# Nanobody mutations at a PilZ domain interface

The target was a PilZ domain-containing protein from Nitrospirota.

Target sequence: MMMPQAMVSKIAIDCILSEGSEGLQGEGCIYALSSSPPSITGPEQLHPGDYVKLRLWLPNDEGSAIQIDLAEVQWVKHQWVKLDLLLTSSKDQARLRQFIAPANQAQPVPHRMWEQIVIRA

Starting nanobody, numbered sequentially rather than by an antibody scheme: EVQLVESGGGVVQPGGSLRLSCAASGFVRRGPSMYWYRQAAGIERELIAAILPGGILVYVDSVKGRFTISRDNSENTMYLQMNSLRAEDTGLYYCARQVFVYRGGPRIAEKIWGQGTLVTVSS

The predicted pose of the binder on its target:
């Protein structure tokens, strides 16, 4: 039996950032299939090892979305997806760290807490 | 059990070239994706180049046009050709490979890592 091959997905994902107990969480995610015409889909189209683009919107938006240029799907469970964040600009990376570590904390957040995100539709 | 072994690191002058290699040993439950990361002193390890499914090549802007990622036909060895090296390229270079694992449920995509090979660019 041949192992399924990982793919670079045609799905772009838009989520609103929220606070999770174990780090970054995305909610209200919209999965947009890049087709003609474009269509809405769901997490069932994703498989472990797939690559996606992800936009993360701050809940009290102060600017553009945080752009994740490359993320890898670690696992899919029902409506939940766990992603490794692979490529993010230095500016947007700092925005993610600040979201987890509010200004009243003096210590920087460890890099592991903002390198991964769990999202749900 | 799979191990990744990097080689080819060393000391070079600015403008020089190095070719890094990453060889897998042992039985490998492979995903198609292969990665090079680097870690400079005092900063976090960062992705610099990748081969993704379909042979899609990814580079960060700081290395585009200077570095080339490739692999042999067996996909057991990957390479990073580094040209026009600069002082800011100094760091530990790690290879990584996509693997799939099962922990009592659906498969999970993970990375396995090498130990790193040191590249120093200095006059």
């Amino acid at each position: 039996m041949m192992m399924p091959q990982a793919m670079v997905s045609k799905i772009a994902i838009d989520c609103i950032l929220s606070e999770g107990s174990e780090g970054l969480q995305g909610e209200g995610c919209i999965y947009a299939l890049s087709s003609s015409p474009p269509s809405i889909t769901g997490p069932e189209q994703l498989h472990p090892g797939d690559y996606v683009k992800l936009r993360l919107w701050l809940p009290n938006d102060e600017g553009s979305a945080i752009q994740i240029d490359l993320a890898e799907v670690q696992w899919v469970k029902h409506q939940w997806v766990k992603l490794d964040l692979l490529l993010t600009s230095s500016k947007d990376q700092a925005r993610l760290r600040q979201f987890i570590a509010p200004a009243n904390q003096a210590q920087p957040v460890p890099h592991r807490m903002w390198e991964q995100i769990v999202i749900r539709a | 059990e799979v191990q990744l072994v990097e080689s080819g690191g060393g000391v070079v002058q600015p403008g020089g070239s190095l070719r890094l290699s990453c060889a897998a040993s042992g039985f490998v439950r492979r995903g198609p994706s292969m990665y090079w990361y680097r870690q400079a002193a005092g900063i976090e390890r960062e992705l610099i180049a990748a081969i993704l499914p379909g042979g899609i090549l990814v580079y960060v802007d700081s290395v585009k046009g200077r570095f080339t990622i490739s692999r042999d036909n067996s996909e057991n060895t990957m390479y990073l050709q580094m040209n026009s090296l600069r002082a800011e390229d100094t760091g530990l270079y790690y290879c990584a490979r996509q693997v799939f694992v099962y922990r009592g449920g659906p498969r999970i995509a993970e990375k396995i890592w090498g130990q790193g090979t040191l590249v120093t660019v200095s006059s």

All structures and binding effects here were computed, not measured.

## CDR2 and CDR3 at the target surface

Step 1 was p.Pro53Thr, in the binder's CDR2, where the proline rested against target Ala6, Met7 and Tyr51. The mutation made for a far worse predicted binder, so the starting design remained the reference, meaning the best design so far. The variant could not be placed reliably on the target. Proline probably supplied both a nonpolar surface and a backbone restraint that threonine could not match.

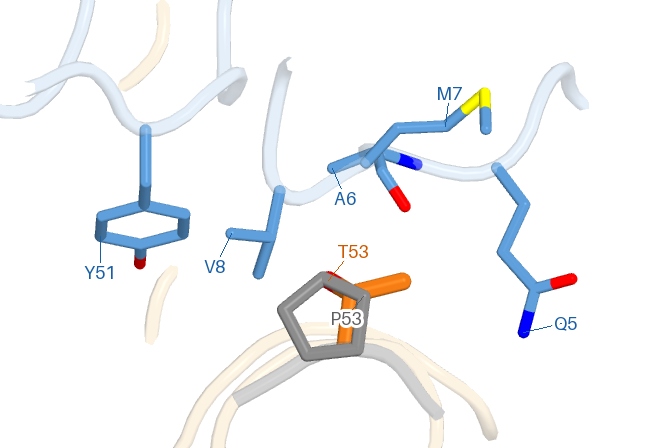
The p.Pro53Thr site, with the old side chain in gray, the new one in orange, and target residues including Ala6, Met7 and Tyr51 in blue. Only one of the repeated predictions is pictured each time, with dashes for its possible hydrogen bonds; the description keeps to bonds found in a majority of the models.

Step 2, p.Ile108Thr, changed a CDR3 residue that lay against target Trp75. With this mutation, predicted binding got better, and the variant became the reference. Thr108 still touched Trp75, so the contacts alone did not explain the gain. A smaller, more polar side chain may have suited a partly exposed position.

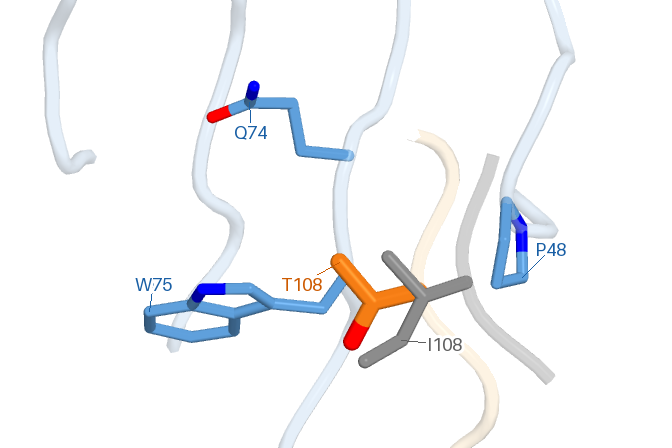
The p.Ile108Thr site beside target Pro48, Gln74 and Trp75.

Step 3 was p.Phe100Ser/p.Ala109Ser, both in CDR3. Phe100 covered target Pro48 and Gly49, while Ala109 touched Pro48 and shared a backbone-to-backbone hydrogen bond with target Gln74. Binding was expected to be far weaker than the reference's, and the pair was dropped. No dependable binding mode emerged. Losing the aromatic ring was a plausible cause, although the two serines were not tested separately.

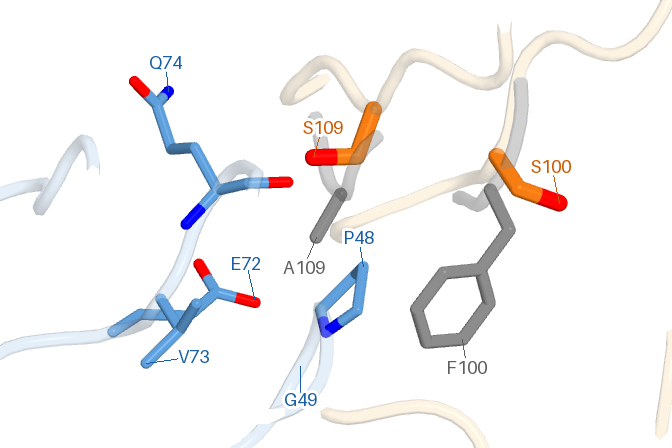
The p.Phe100Ser/p.Ala109Ser sites with target Pro48, Gly49 and Gln74.

Step 4, p.Val58Leu/p.Phe100Trp, enlarged both the CDR2 valine that touched target Leu87 and the ring over target Pro48 and Gly49. This made for a worse predicted binder and was not kept. The nanobody docked differently, with Leu58 against target Ala32 and Ile40. Trp100 met target Ile16, Leu58 and Pro59 and hydrogen-bonded to the backbone of target Leu17. The extra bulk at one or both positions may have fitted the original site poorly.

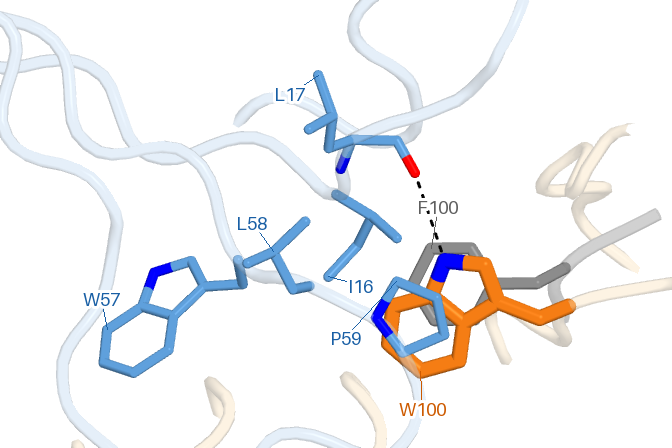
The p.Phe100Trp site with target Ile16, Leu17, Leu58 and Pro59.

## The base of CDR3 and the CDR2 flank

Step 5, p.Lys111Leu, replaced a CDR3 lysine that formed salt bridges with target Glu72 and Asp84. Modelled binding got far worse, and the lysine stayed. The variant had no convincing placement. Leucine cannot pair with carboxylates, so it probably left this acidic patch without a compensating charge.

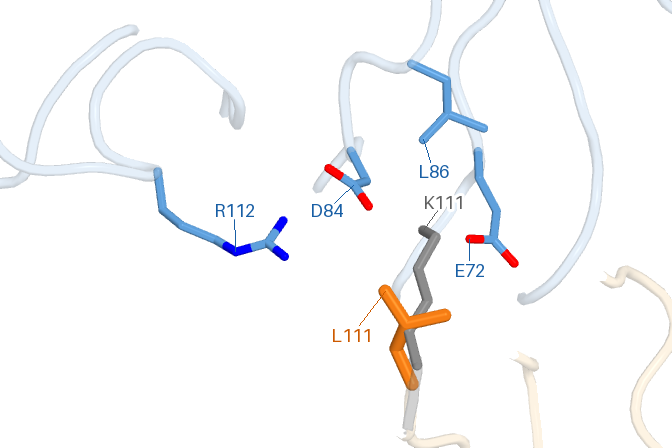
The p.Lys111Leu site with target Glu72 and Asp84.

Step 6 was p.Ile56Val/p.Leu57Ile, in CDR2. In the reference, Ile56 leaned on target Pro4 and Met7, and Leu57 had no consistent partner. For this variant, expected binding was far weaker than the reference's, and neither mutation was retained. The geometry of the complex became uncertain. Although both swaps were conservative, shortening one side chain and moving the other's branch point next to the backbone may have disturbed the loop.

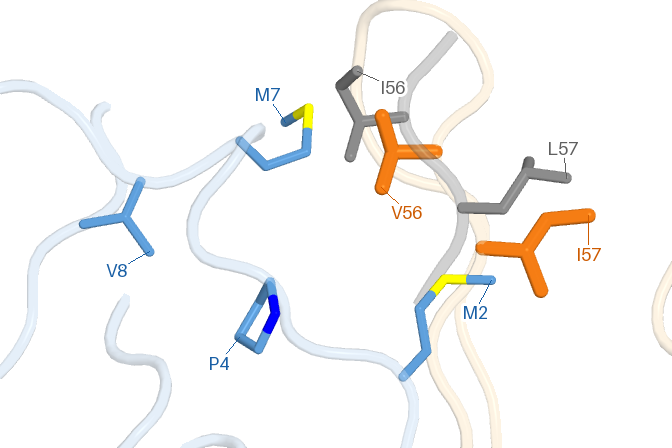
The p.Ile56Val/p.Leu57Ile sites with target Met2, Pro4, Met7 and Val8.

Step 7 was p.Tyr59Trp/p.Pro106Val. Tyr59 in CDR2 had no lasting target contact, and Pro106 in CDR3 sat against target Lys77. Together the mutations made for a better predicted binder, which became the reference. Trp59 also lacked a steady partner, Val106 only grazed target Trp75, Val76 and Lys77, and binder Arg107 picked up a contact with target Pro48. Removing the proline may have let CDR3 settle differently, but neither mutation could be credited alone.

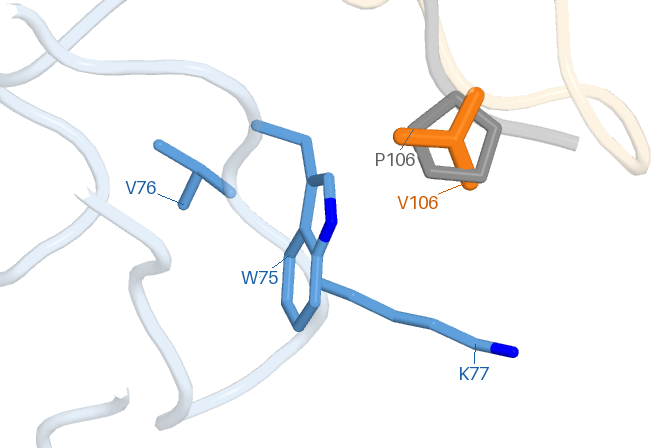
The p.Pro106Val site with target Trp75, Val76 and Lys77.

Step 8, p.Val58Tyr, returned to the CDR2 valine beside target Leu87. Predicted binding stayed about where it was, and the reference kept its valine. Tyr58 also touched Leu87, while binder Tyr35 lost its hydrogen bond to target Glu72. The position apparently had room for a ring but drew no net benefit from it.

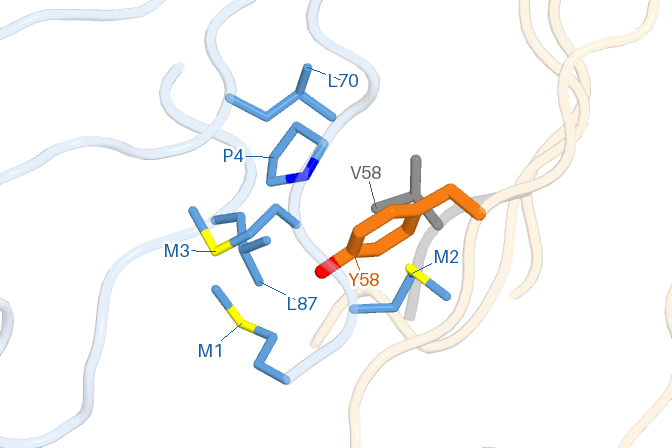
The p.Val58Tyr site with target Pro4, Leu70 and Leu87.

## Around target Pro48 and Trp75

Step 9 was p.Val101Ile/p.Thr108Val, in CDR3. Val101 had no regular contact with the target, and Thr108 lay on target Trp75. Binding was expected to be weaker than the reference's, so the pair was set aside. Ile101 found no partner and Val108 still met Trp75. Valine is close to threonine in shape but lacks its hydroxyl, which may have mattered, though an effect of Ile101 could not be excluded.

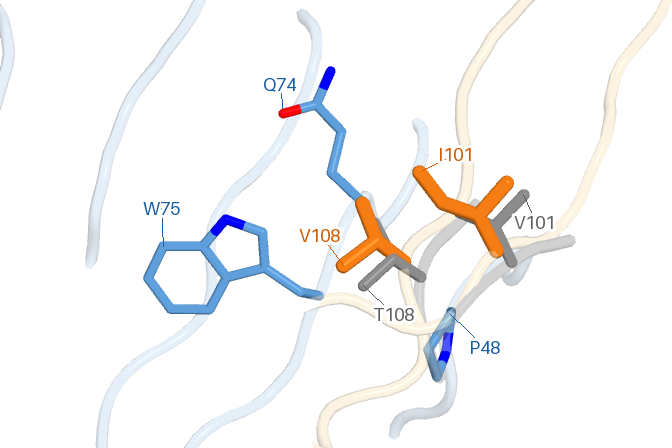
The p.Val101Ile/p.Thr108Val sites with target Pro48, Gln74 and Trp75.

Step 10, p.Ile56Pro/p.Thr108Val, combined the same swap beside target Trp75 with a change at Ile56, which had no stable target contact in this reference. It made for a far worse predicted binder and was discarded. Pro56 gained no partner and Val108 stayed on Trp75. The larger loss than in step 9 suggested that proline, with its restricted backbone and missing amide hydrogen, strained CDR2.

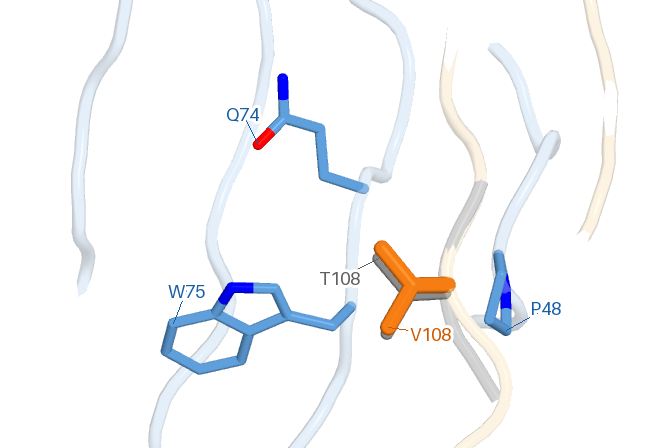
The p.Thr108Val site with target Pro48, Gln74 and Trp75.

Step 11, p.Phe100His, changed only the CDR3 ring over target Pro48 and Gly49. Computed binding got far worse, and phenylalanine stayed. His100 reached Pro48 but no longer Gly49, and a firmer contact between binder Val106 and target Lys77 did not make up for it. The smaller, more polar imidazole was probably a poorer cover for this proline and glycine surface.

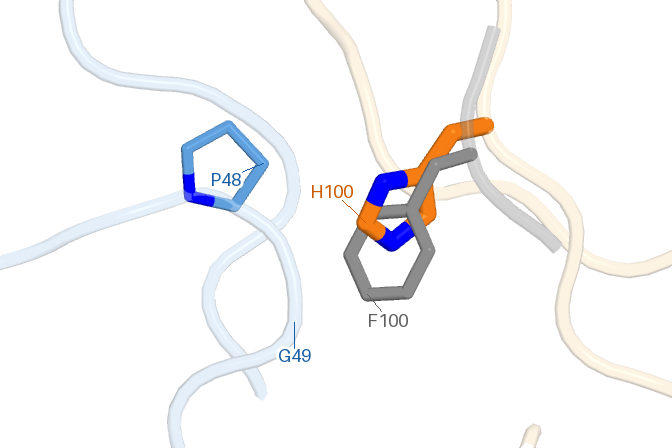
The p.Phe100His site with target Pro48 and Gly49.

Step 12 was p.Ala109Tyr. This CDR3 alanine was tucked against target Pro48 and Gln74, with its backbone hydrogen-bonded to that of Gln74. Expected binding was far weaker than the reference's, and the mutation was dropped. No reliable complex was obtained. With the two backbones so close, there was probably no space for a tyrosine ring.

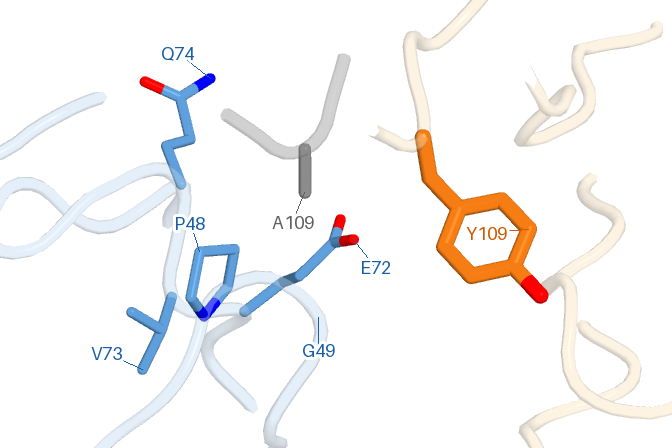
The p.Ala109Tyr site with target Pro48, Val73 and Gln74.

## CDR1 at target Tyr51 and CDR3 along the target strand

Step 13, p.Ser33Thr, added a methyl group to the CDR1 serine that hydrogen-bonded to target Tyr51. It made for a worse predicted binder and was not carried forward. Thr33 kept that bond and binder Ile56 gained a contact with target Met7. However, binder Tyr35 lost its hydrogen bond to Tyr51, and binder Lys111 lost its salt bridge to target Glu72. The methyl seemed to nudge the surrounding polar network out of alignment.

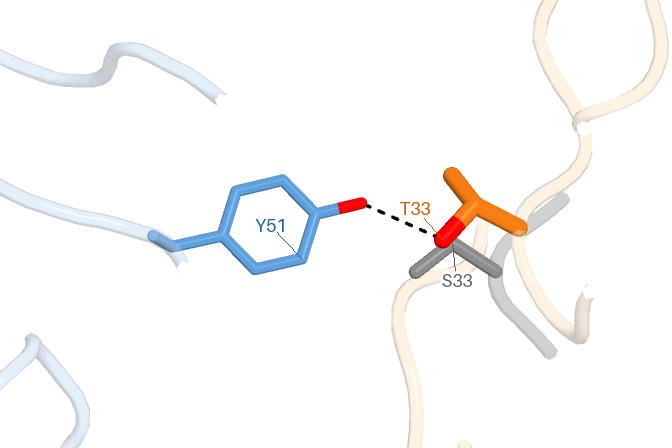
The p.Ser33Thr site with target Tyr51.

Step 14, p.Thr108Ile, put the original residue back in place of the threonine on target Trp75. With this reversion, predicted binding got worse, so threonine remained. Ile108 touched Trp75 as well. The result agreed with step 2 in a different background, and again hinted that size or polarity mattered beyond simply reaching the tryptophan.

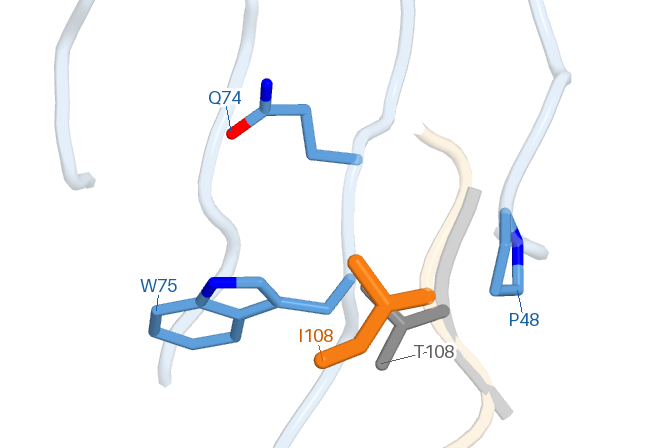
The p.Thr108Ile site with target Pro48, Gln74 and Trp75.

Step 15 was p.Tyr102Arg/p.Thr108Val, in CDR3, where Tyr102 had no persistent partner and Thr108 met target Trp75. Binding was expected to be weaker than the reference's, and the pair was rejected. Arg102 made no steady contact, while Val108 lay on Trp75. Every variant carrying Val108 had now lost ground, consistent with a useful hydroxyl there, but valine was never tested alone.

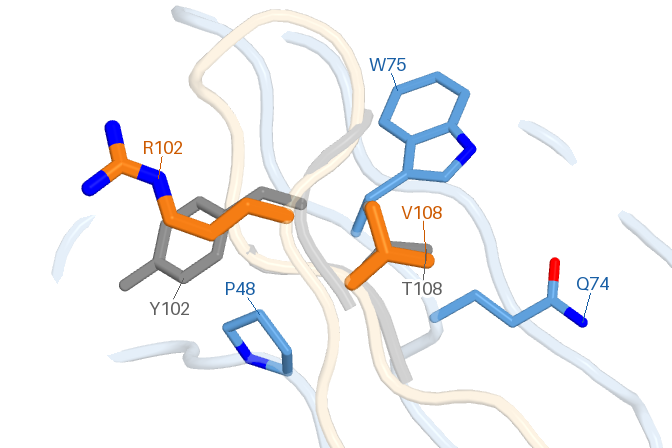
The p.Tyr102Arg/p.Thr108Val sites with target Pro48, Gln74 and Trp75.

Step 16, p.Tyr35Asp, replaced the CDR1 tyrosine that hydrogen-bonded to target Tyr51 and Glu72. This made for a far worse binder in the prediction, and the tyrosine was kept. The variant had no well-defined position on the target. Aspartate was probably too short to make the same bonds, and its charge may have been repelled by Glu72.

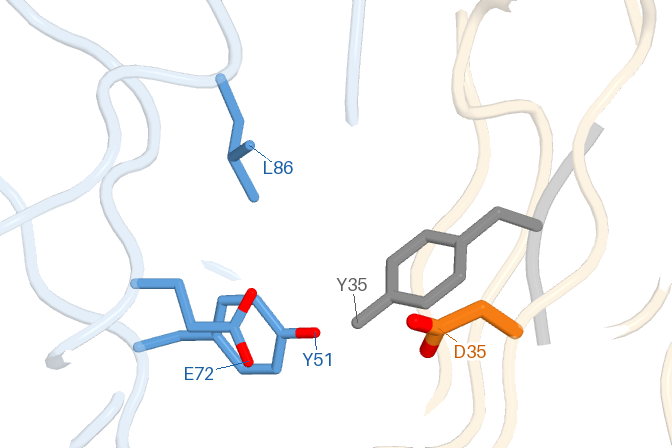
The p.Tyr35Asp site with target Tyr51, Glu72 and Leu86.

Step 17 was p.Ser33Arg/p.Gly55Pro. Ser33 hydrogen-bonded to target Tyr51, whereas Gly55 in CDR2 had no regular target contact. Modelled binding got far worse, leaving the reference unchanged. No trustworthy arrangement of the complex emerged. Arginine may have crowded a site where even threonine was unfavorable, proline may have distorted CDR2, or both.

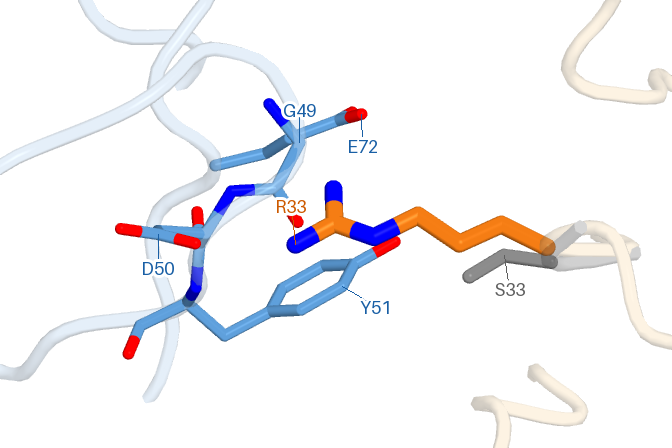
The p.Ser33Arg site with target Asp50, Tyr51 and Glu72.

Step 18 was p.Val106Leu/p.Arg107Lys, in CDR3. Val106 only brushed target Trp75, Val76 and Lys77, and Arg107 rested on target Pro48. For this variant, binding was expected to be stronger than the reference's, and both mutations were kept. Leu106 settled against Trp75 and Lys77, and Lys107 held the Pro48 contact. Meanwhile, binder Tyr35 lost its hydrogen bond to target Glu72, and binder Thr108 came off Trp75. Leucine's longer nonpolar reach was a plausible source of the gain, though the lysine may have contributed.

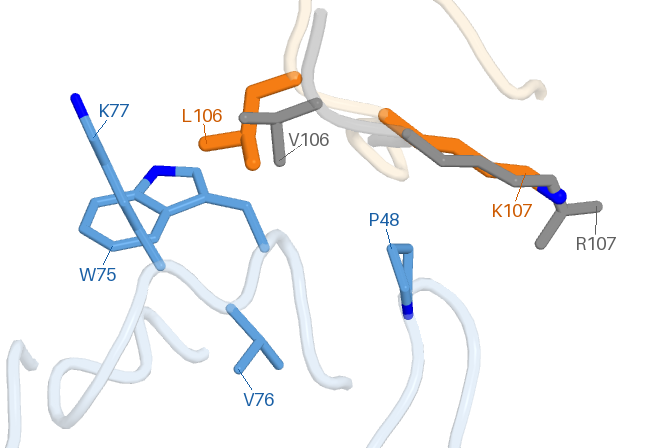
The p.Val106Leu/p.Arg107Lys sites with target Pro48, Trp75 and Lys77.

## The interface as a whole

The best design was the one from step 18. It carried p.Tyr59Trp/p.Pro106Leu/p.Arg107Lys/p.Ile108Thr relative to the starting nanobody, was predicted to bind far better than it, and had a confidently modelled interface.

Final sequence: EVQLVESGGGVVQPGGSLRLSCAASGFVRRGPSMYWYRQAAGIERELIAAILPGGILVWVDSVKGRFTISRDNSENTMYLQMNSLRAEDTGLYYCARQVFVYRGGLKTAEKIWGQGTLVTVSS

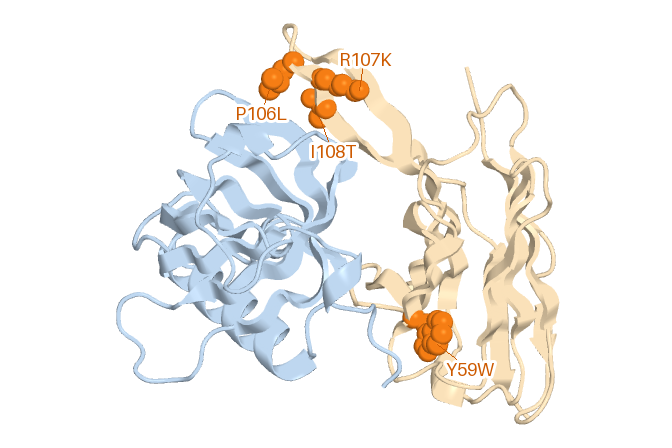
The final complex, with the target in pale blue, the binder in pale orange, and side chains that differ from the start as orange spheres.

The predictions favored a precisely fitted polar center. In the final model, binder Ser33, Tyr35 and Gln98 hydrogen-bonded to target Tyr51, Gln98 also bonded to target Glu72, and binder Lys111 paired with target Glu72 and Asp84. The preferred side chains were a small hydroxyl at 33, a long phenol at 35 and a positive charge at 111. Gln98 was never varied.

Around that center, they favored nonpolar residues of closely matched size: Pro53 against target Tyr51, Phe100 over target Pro48 and Gly49, and a small Ala109 where the backbone paired with target Gln74. Binder Leu47 and Leu52 added untested contacts with target Leu87 and Leu70, respectively, as did binder Glu44 with target His111 and Trp114. Trp59 ended up against target Met2, although its own contribution was never isolated.

Every predicted gain involved binder positions 106 to 108. The favored combination was leucine reaching target Trp75 and Lys77, lysine along target Pro48, and threonine at 108, which finished against target Gln74. The predictions argued against removing the charge at 111, putting an acid at 35, adding bulk at 33 or 109, replacing Pro53 or Phe100, or restoring isoleucine at 108. On the less direct evidence of paired mutations, they also discouraged valine at 108 and new prolines in CDR2, even at positions with no steady target contact.